# Heavy and Light Chains on a DUF721 Domain: A Design Notebook

The target was a DUF721 domain-containing protein from Gammaproteobacteria, and the binder was an antibody Fv.

Target sequence: MASDRRREGRRAARVVKDLLEERHRPRNALERLVKHAALRESWTEQLRAVLPPAIAPHCSVGDMDGARLTIHVVDSSWATRLRFELPKVEPALRALGDFAAVEEIRIRTAP

Starting design, heavy chain then light chain, each numbered sequentially: VH: EVKLVESGGDLVKPGGSLKLSCAASGFTVSEYDMSWVRQTPDKRLEWVATIDDERGKTYYPDSVKGRFTISRDNAKNTLYLQIDSLKSEDTAIYFCARLIQFGVIRYWGQGTSVTVSS VL: DIVMTQSPATLSVTPGDRVSLSCRASQTIDYFLHWYQQKSHESPRLLIKFVSTLLSGIPSRFSGSGSGSDFTLSINSVEPEDVGVYYCQNTFNIPSTFGGGTKLEIK

Here is the predicted structure of the unmutated complex.
């Protein structure tokens, strides 16, 4: 089960990348939403792999736009813990191909 | 291309008021933490205000709190600094700044000069 | 307020020299230390964030080290274009504070 999820995550990331780079743009808003959701899911798995285990479940990728990564965190307490870990986490994250261009990390909490 | 252009610096008397503007292009001001930082004639740098992107919360050092007000106009994509009860120690070049993380400045404007003189 | 002390105030060097600029905080600030360069008639620019993370486009001859309250910016082979004033900055708590700067000049 775990190896199937990792394999599916890599496949989903590759499929979305192929759609963005190798094929025509999505034809409608629904297609764009599905592509973006799959991409965020793949990025979130990669993010959680480099985060401390205690913090990882509380964080997800909201978006990655150019050099800016937005991380959603469930509340302000976990956001504070993440902030203090970012100096060590960012280099590890940038070693992953999808995150190599990241220079800015924004943290957002739910309202 | 990120660009920050400050304006509104002037020669003013002690006790006066001044409003500085920072016109931003290449990004949306409300999506970033934004700051004002000043450089006094002796070349020292001092942080004077921040507005965060999450809720628009504002932060100030005690030296300017109550006299300085940072704000933004999202329709004009412009950051402001209102400076009241001006003192001679407020003489400086004022820079608009876009932050990476809280306090950490990625982009600086060219600055606008404020001189407080009797 | 956390006081940031930079030394020396001025450093005169020859191109190719290895140089080190010191920044000390009046208390521990973990990794919340950043370095800026300001060239004559220009605005500052960020060189290094969080002690040792170089920004994209910054030459690899620049490096940062240190922890706690003692930090160093190193240039392993100074070039003439490196002339300017270097500032360290604390962002550990409010207020964020800067050092007084180190002026780097060519003999």
């Amino acid at each position: 089960m775990a190896s199937d999820r990792r394999r599916e995550g890599r496949r989903a990331a590759r499929v979305v990348k192929d759609l963005l780079e190798e094929r025509h743009r999505p034809r409608n808003a629904l297609e764009r939403l599905v592509k973006h959701a799959a991409l965020r899911e793949s990025w979130t798995e990669q993010l959680r792999a480099v985060l401390p285990p205690a913090i990882a479940p509380h964080c997800s990728v909201g978006d990655m736009d150019g050099a800016r990564l937005t991380i959603h965190v469930v509340d302000s307490s976990w956001a504070t813990r993440l902030r203090f870990e970012l100096p060590k986490v960012e280099p590890a994250l940038r070693a992953l191909g999808d995150f190599a261009a990241v220079e800015e990390i924004r943290i957002r909490t739910a309202p | 291309e990120v660009k920050l252009v400050e304006s509104g610096g002037d020669l003013v008397k002690p006790g006066g008021s001044l409003k500085l503007s920072c016109a931003a292009s290449g990004f949306t001001v409300s999506e970033y933490d934004m700051s004002w930082v000043r450089q006094t004639p002796d070349k020292r740098l001092e942080w004077v205000a921040t507005i965060d992107d999450e809720r628009g919360k504002t932060y100030y050092p005690d030296s300017v709190k109550g006299r300085f007000t940072i704000s933004r106009d999202n329709a004009k994509n412009t950051l402001y600094l209102q400076i009241d009860s001006l003192k001679s120690e407020d003489t400086a070049i004022y820079f608009c700044a876009r932050l990476i993380q809280f306090g950490v400045i990625r982009y600086w404007g060219q600055g606008t000069s404020v001189t407080v003189s009797s | 307020d956390i006081v940031m002390t930079q030394s020396p105030a001025t450093l005169s060097v020859t191109p190719g020299d290895r140089v080190s600029l010191s920044c000390r905080a009046s208390q521990t600030i973990d990794y919340f230390l950043h370095w800026y360069q300001q060239k004559s008639h220009e605005s500052p620019r960020l060189l290094i964030k969080f002690v040792s993370t170089l920004l994209s486009g910054i030459p690899s001859r620049f490096s940062g080290s240190g922890s706690g309250s003692d930090f160093t910016l190193s240039i392993n082979s100074v070039e003439p274009e490196d002339v300017g004033v270097y500032y360290c900055q604390n962002t550990f708590n409010i207020p964020s504070t800067f050092g007084g700067g180190t002026k780097l000049e060519i003999k």

Every structure and every change in binding described here was computed by a model; none was measured.

## CDR-H2 at the target's Thr109

Trial 1 combined two swaps, heavy-chain E54D in CDR-H2 and light-chain S96T in CDR-L3. The calculation put the pair level with the starting design, which stayed the working design. The side chain of heavy-chain Glu54 had hydrogen-bonded to both the side chain and the backbone of the target's Thr109. Asp54 kept only the side-chain bond, while neighboring heavy-chain Arg55 picked up a hydrogen bond to Thr109. Light-chain residue 96 had no steady target contact before or after. Aspartate carries the same charge as glutamate on a shorter side chain, which probably explains why the contact was thinned but not lost.

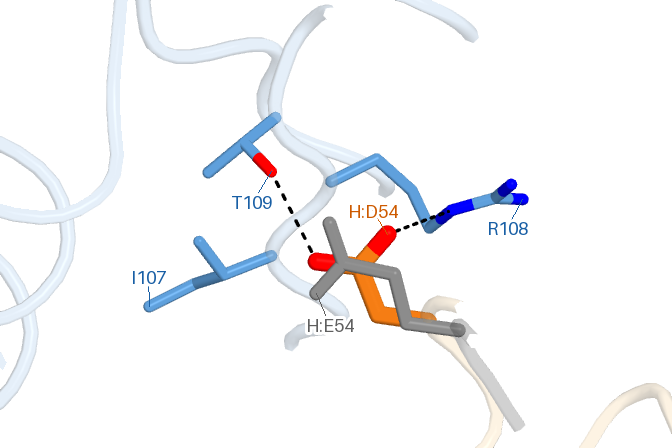
Heavy-chain E54D near the target's Ile107, Arg108 and Thr109, with the old side chain in gray, the new one in orange and target residues in blue. Here and below, any dashes link polar atoms that lie close in one sampled model; only those that persist from model to model count as bonds in the text.

Trial 2 returned to heavy-chain position 54 with E54P and added heavy-chain R106F in CDR-H3. This was a much poorer predicted binder, and the working design stood. Glu54 had its hydrogen bonds to the target's Thr109, and heavy-chain Arg106 had a salt bridge with the target's Glu103. With both swaps in place, the model could no longer settle on a trustworthy placement of the antibody, so no new contacts can be read. Neither proline nor phenylalanine has a side chain able to replace those polar interactions, a likely reason for the drop, though the trial cannot divide the blame.

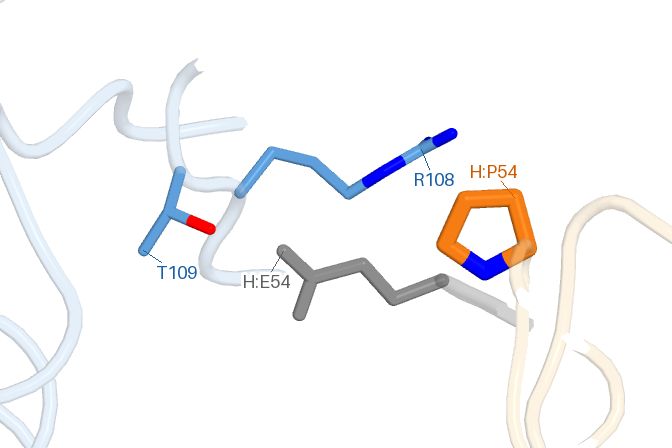
Heavy-chain E54P, laid onto the earlier design's pose, near the target's Arg108 and Thr109.

## CDR-L2 along the target's helix

Trial 3 made a single swap in CDR-L2, light-chain F50L. The calculation strongly disfavored it, and the working design did not change. Phe50 had packed against the target's Pro87. With leucine there, the model gave no dependable pose, so what became of that contact is unknown. Leucine is also greasy, so hydrophobicity alone was apparently not enough; the missing aromatic ring is the likelier cause.

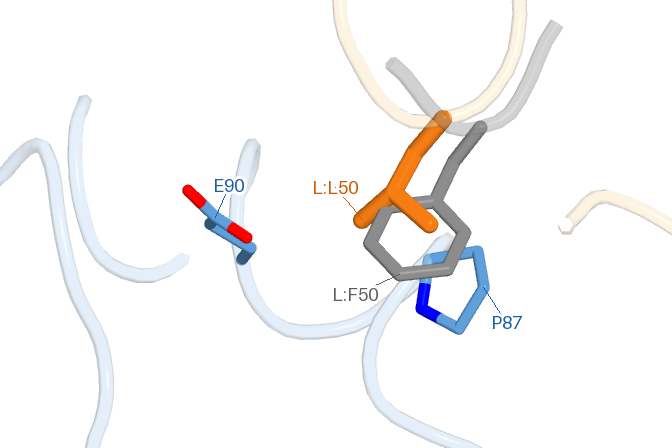
Light-chain F50L near the target's Pro87 and Glu90.

Trial 4 changed another CDR-L2 residue, with light-chain T53Q alone. It was a better predicted binder and became the working design. Thr53 had made no steady contact with the target. Gln53 hydrogen-bonded through its side chain to the backbone of the target's Pro87 and to Arg94, and it packed on Glu90 and Pro91. Glutamine is longer than threonine and ends in a polar amide, which probably let it reach this mixed surface. Other contacts shifted too: heavy-chain Gln101 gained a hydrogen bond to the backbone of the target's Ile105, and heavy-chain Phe102 packed on Leu86. Less helpfully, light-chain Lys49 now sat close to the like-charged Arg94.

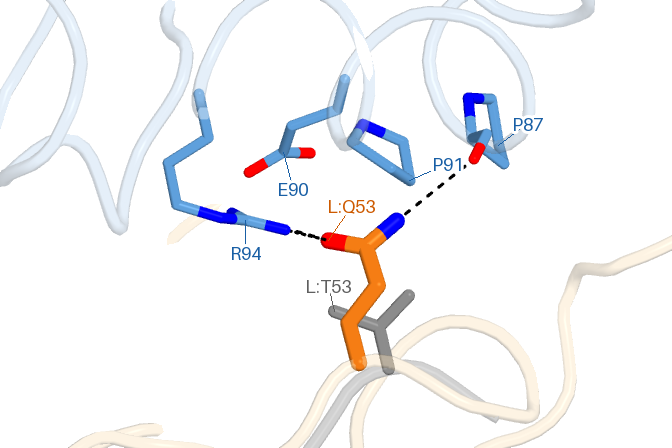
Light-chain T53Q near the target's Pro87, Glu90, Pro91 and Arg94.

## CDR-H1, CDR-L3 and CDR-L1 around the target's Phe84

Trial 5 joined heavy-chain S30R in CDR-H1 to light-chain F92L in CDR-L3. The pair was favored by the calculation and was carried forward as the new working design. Heavy-chain Ser30 had made no steady contact; Arg30 came near the target's Arg108, where two positive charges would be expected to repel. Light-chain Phe92 had packed on the target's Phe84. Leu92 kept that packing, and its backbone also hydrogen-bonded to Arg83. The contacts make leucine the more plausible source of the gain, but the swaps were never separated.

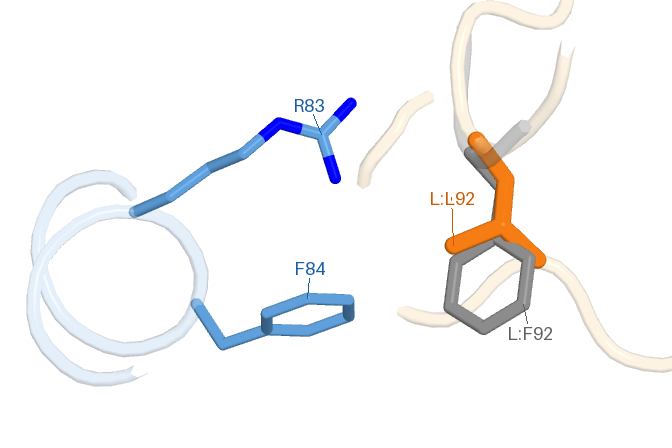
Light-chain F92L near the target's Arg83 and Phe84.

Trial 6 tested heavy-chain R55H in CDR-H2 together with light-chain F32V in CDR-L1. The result was a much poorer predicted binder, so the working design was kept. Heavy-chain Arg55 had only grazed the target's Thr109, Ala110 and Pro111, and His55 had no steady contact. Light-chain Phe32 had packed on Arg83, Phe84 and Pro87, all of which Val32 gave up. The backbone hydrogen bonds from light-chain Thr91 and Leu92 to Arg83 vanished as well. Valine is much smaller than phenylalanine and has no ring, so the loss of Phe32 may have weighed more, though the two swaps came together.

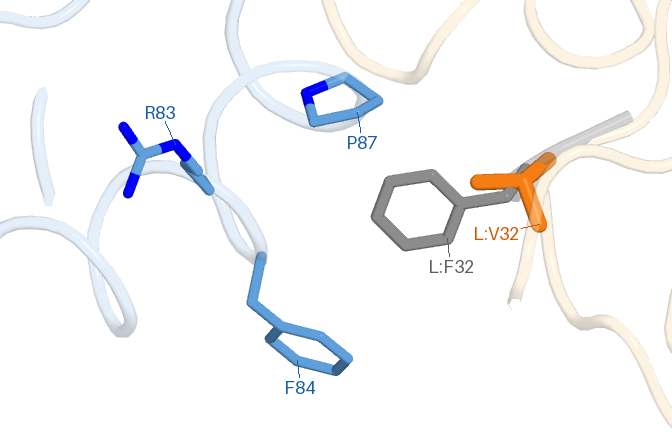
Light-chain F32V near the target's Arg83, Phe84 and Pro87.

## CDR-H2 and CDR-H3 at the target's strands

Trial 7 placed heavy-chain E54P in the newer background, alongside heavy-chain L99R in CDR-H3. The calculation disfavored this combination by a wide margin, leaving the working design in place. Glu54 had been packing on the target's Arg108 and hydrogen-bonding to Thr109, while Leu99 made only a slight contact with Glu104. No reliable pose emerged with Pro54 and Arg99 present. Proline again removed an acidic side chain from beside a basic target residue, a probable handicap. Arg99 might have been expected to suit Glu104, but it did not rescue the pair, and its own effect remains unknown.

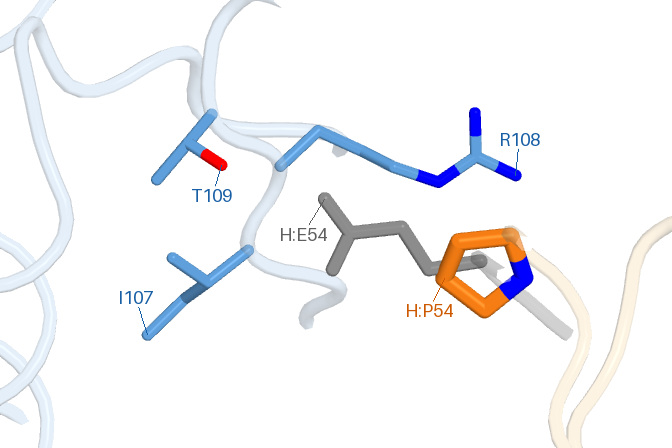
Heavy-chain E54P near the target's Ile107, Arg108 and Thr109.

Trial 8 coupled heavy-chain R106K in CDR-H3 with light-chain P95H in CDR-L3. Together they made a better predicted binder, which became the working design. Heavy-chain Arg106 had formed a salt bridge with the target's Glu103, and Lys106 formed the same one, as its positive charge would suggest. Light-chain residue 95 had no steady contact as either proline or histidine. The contacts therefore show why the swaps were tolerated, but not why the prediction improved.

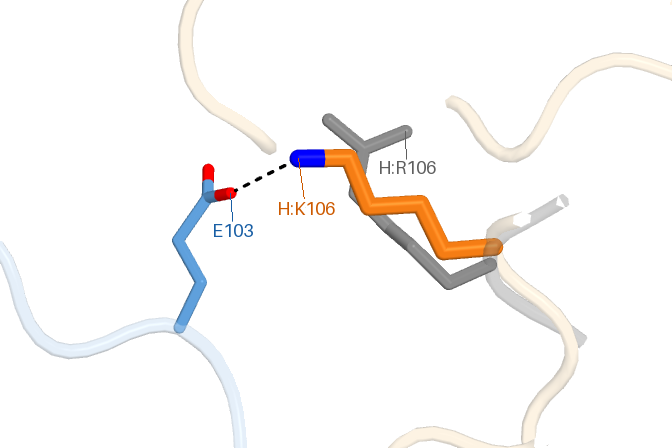
Heavy-chain R106K near the target's Glu103.

## CDR-L2 again, with CDR-H3 alongside

Trial 9 changed one CDR-L2 residue, light-chain L55K. It was a poorer predicted binder, and the working design held. Leu55 had packed on the target's Glu103, whereas Lys55 made no steady contact, despite a charge opposite to glutamate's. The backbone hydrogen bond from light-chain Ser56 to Glu103 also disappeared. Heavy-chain Lys106 gained a salt bridge with the target's Glu104, but this evidently did not compensate. The lost packing at Glu103 is the likeliest reason for the decline.

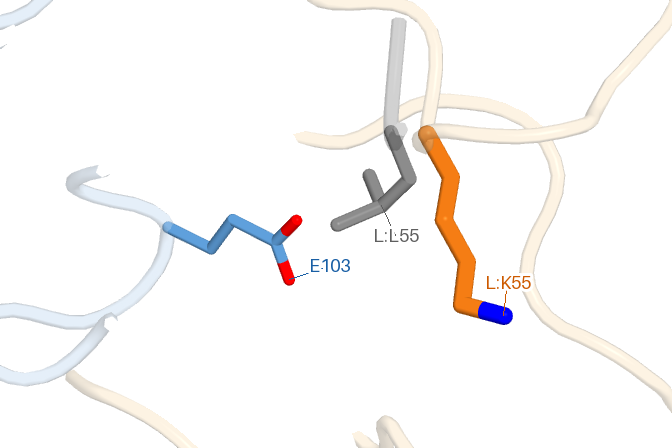
Light-chain L55K near the target's Glu103.

Trial 10 revisited the neighboring aromatic position with light-chain F50H. The calculation found nothing to choose between the two versions, so the working design was retained. Phe50 had packed on the target's Pro87, and His50 did the same. Histidine is more polar than phenylalanine but still has an aromatic ring, which is probably what preserved the contact.

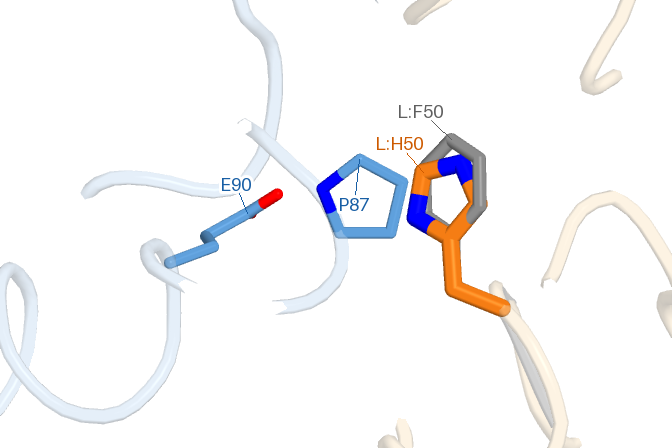
Light-chain F50H near the target's Pro87 and Glu90.

Trial 11 put heavy-chain F102L in CDR-H3 together with light-chain Q53T in CDR-L2, the latter restoring the starting residue. This version was disfavored by the calculation and was not carried forward. Heavy-chain Phe102 had packed on the target's Arg83, Leu86 and Ile107; Leu102 kept only a faint touch on Arg83. Light-chain Gln53 had hydrogen-bonded to the backbone of Pro87 and to Arg94 while packing on Pro91, but Thr53 merely brushed Arg94. Heavy-chain Gln101 also lost its hydrogen bond to Glu90. Both replacements were smaller, which plausibly cost contact on each side, but their shares cannot be told apart.

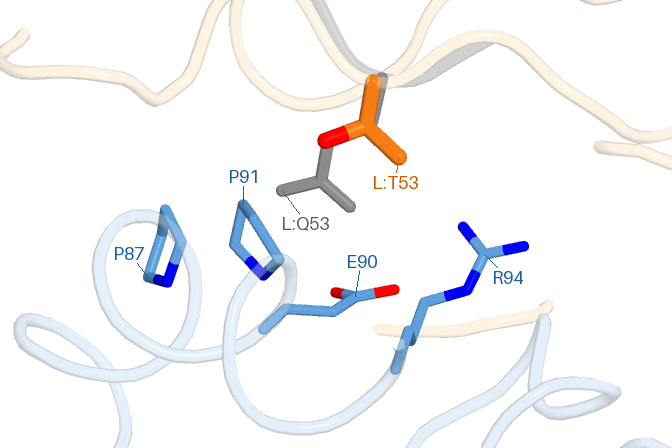
Light-chain Q53T near the target's Pro87, Glu90, Pro91 and Arg94.

Trial 12 tried light-chain L55V by itself. It came out as a poorer predicted binder, and the working design remained. The packing of Leu55 on the target's Glu103 was gone with valine, as was the backbone hydrogen bond from light-chain Ser56 to the same residue. Valine is hydrophobic like leucine but smaller, so it may simply have offered too little surface here.

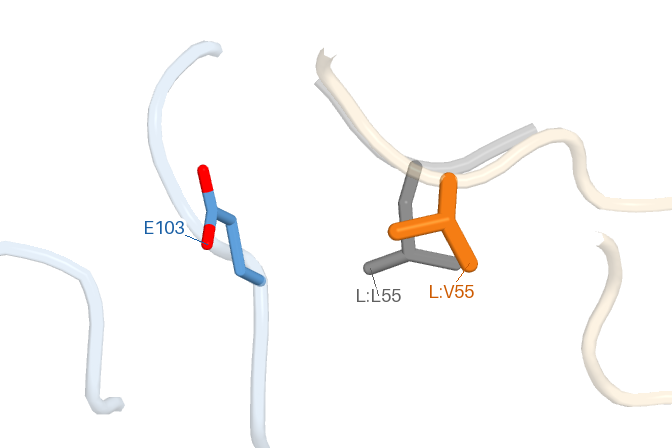
Light-chain L55V near the target's Glu103.

## The two chains' first loops, with CDR-H3 and CDR-L3

Trial 13 paired heavy-chain Y32F in CDR-H1 with light-chain Y31V in CDR-L1. The two together were predicted to bind about as well as the working design, which was left unchanged. Heavy-chain Tyr32 had packed on the target's Arg68; Phe32 did too, and added Glu104. Light-chain residue 31 packed on Lys88 as either tyrosine or valine. Heavy-chain Phe102 gained packing on Pro87, and light-chain Asp30 gained a salt bridge with Lys88. Phenylalanine differs from tyrosine only in lacking the hydroxyl, so that group was probably not essential at heavy-chain position 32.

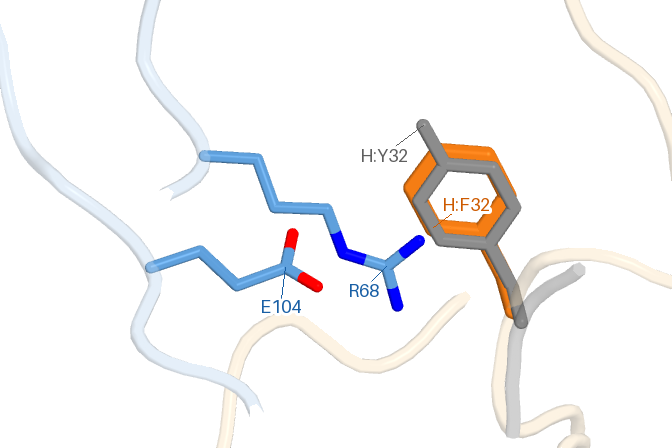
Heavy-chain Y32F near the target's Arg68 and Glu104.

Trial 14 combined heavy-chain Y32K with light-chain T91A in CDR-L3. The calculation rated it much the poorer binder, and the working design stayed. Heavy-chain Lys32 formed a salt bridge with the target's Glu104, but it also sat near the like-charged Arg68 on which Tyr32 had packed. Light-chain Thr91 had hydrogen-bonded to Arg83 through its backbone; Ala91 only skimmed that residue. The whole pose moved, taking with it the packing of heavy-chain Glu54 on Arg108 and the hydrogen bonds of light-chain Lys49 and Ser56 to Glu103. Repulsion between Lys32 and Arg68 may have contributed, but the effect of T91A was not isolated.

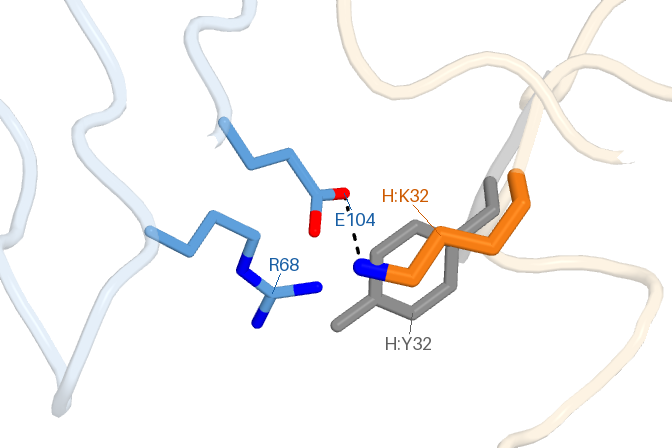
Heavy-chain Y32K near the target's Arg68 and Glu104.

Trial 15 brought together light-chain F32Y in CDR-L1 and light-chain L55D in CDR-L2. It was strongly disfavored by the calculation, and the working design was kept. Phe32 had packed on the target's Arg83, Phe84 and Pro87, and Leu55 on Glu103. The model offered no pose firm enough to show what replaced those contacts. Asp55 would bring a negative charge toward the negative Glu103, a likely liability, while the part played by Tyr32 is unclear.

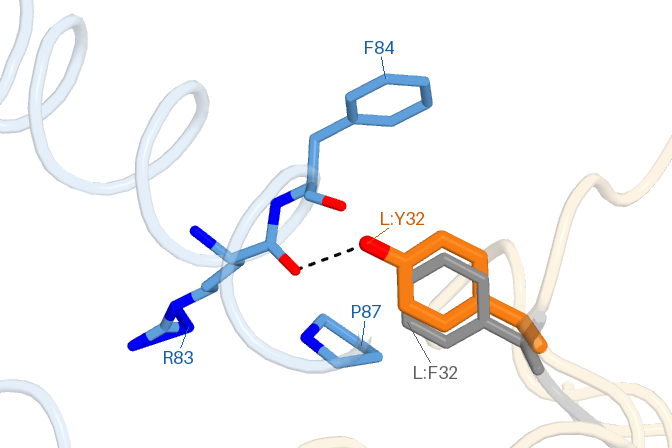
Light-chain F32Y near the target's Arg83, Phe84 and Pro87.

Trial 16 made two CDR-H3 swaps, heavy-chain I100V and heavy-chain F102L. The outcome was a poorer predicted binder, so the working design persisted. Val100 kept Ile100's packing on the target's Glu104. Leu102 still packed on Arg83 but lost Leu86 and Ile107, which Phe102 had also covered. The smaller, non-aromatic side chain at position 102 probably accounts for much of the decline, although I100V was not tested alone.

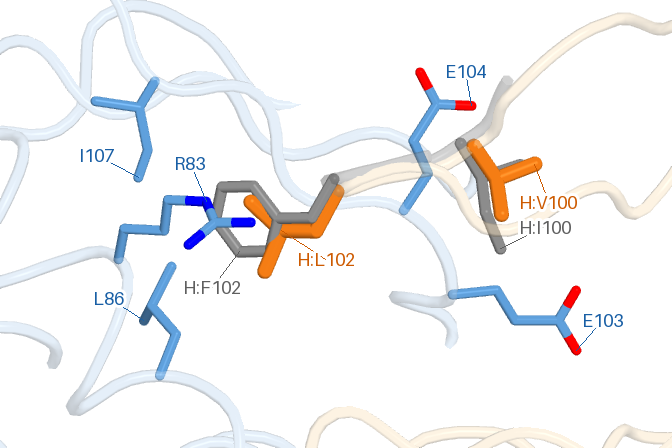
Heavy-chain I100V and F102L near the target's Arg83, Leu86, Glu103, Glu104 and Ile107.

Trial 17 changed a single CDR-L1 residue, light-chain D30G. The calculation disfavored it, and the working design was not replaced. Asp30 had touched the target's Phe84 only lightly, and Gly30 had no steady contact. So small a loss does not fully explain the result. Removing a negative charge from a region that includes the basic Arg83 and Lys88 may have played a part.

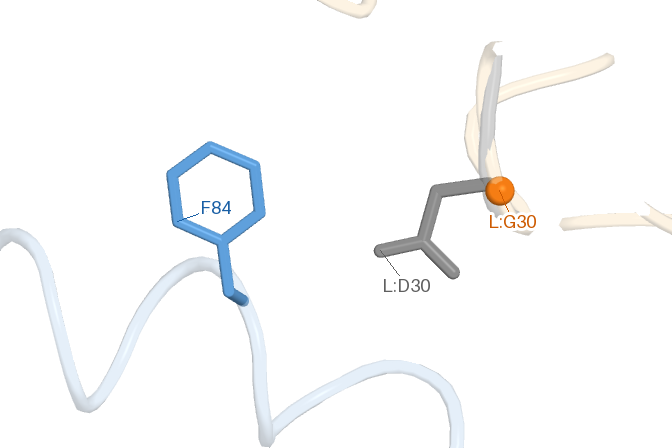
Light-chain D30G near the target's Phe84.

## The best design and what this target wants

The best design overall was the one adopted in trial 8. It carries heavy-chain S30R and R106K with light-chain T53Q, F92L and P95H, and it is a far better predicted binder than the start.

Best design, heavy chain then light chain: VH: EVKLVESGGDLVKPGGSLKLSCAASGFTVREYDMSWVRQTPDKRLEWVATIDDERGKTYYPDSVKGRFTISRDNAKNTLYLQIDSLKSEDTAIYFCARLIQFGVIKYWGQGTSVTVSS VL: DIVMTQSPATLSVTPGDRVSLSCRASQTIDYFLHWYQQKSHESPRLLIKFVSQLLSGIPSRFSGSGSGSDFTLSINSVEPEDVGVYYCQNTLNIHSTFGGGTKLEIK

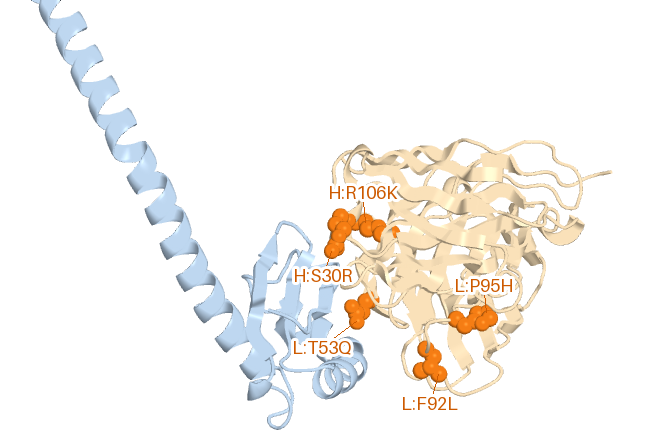
The whole final complex, with the target in pale blue, the binder in pale orange and the side chains that differ from the start as orange spheres.

The predictions favor a light chain that lays aromatic and hydrophobic side chains along the target's Arg83 to Pro91 stretch. Light-chain position 50 calls for an aromatic ring: phenylalanine and histidine ranked level, while leucine fared much worse. Phenylalanine is the safest choice at light-chain position 32, since valine and tyrosine both accompanied large losses, though each had a partner swap. Light-chain position 53 favors glutamine, long and polar enough to engage Pro87, Pro91 and Arg94. Light-chain position 55 favors leucine against Glu103; lysine and valine each did worse alone, and aspartate did much worse in company.

On the heavy chain, the predictions favor phenylalanine at position 102, where leucine appeared in two poorer designs, both times with another swap. Position 106 suits a basic residue facing Glu103, with lysine or arginine making the salt bridge. Position 54 suits an acidic residue beside Arg108 and Thr109; proline there failed twice, though never alone. At position 32, tyrosine or phenylalanine looks safer than lysine next to Arg68. Heavy-chain Asp53 and Arg98 also form modelled salt bridges, with Arg68 and Arg106 and with Glu104 respectively, but neither was varied.

The general advice is to match charge to this target's mixed patches of arginine and glutamate, to keep rings where they cover its helix, and to be wary of trimming side chains that already pack. An opposite charge alone is no guarantee, as lysine at light-chain position 55 showed. The gains that came with heavy-chain S30R and light-chain P95H should be read cautiously, because each arrived with a partner and the contacts do not show that either helped.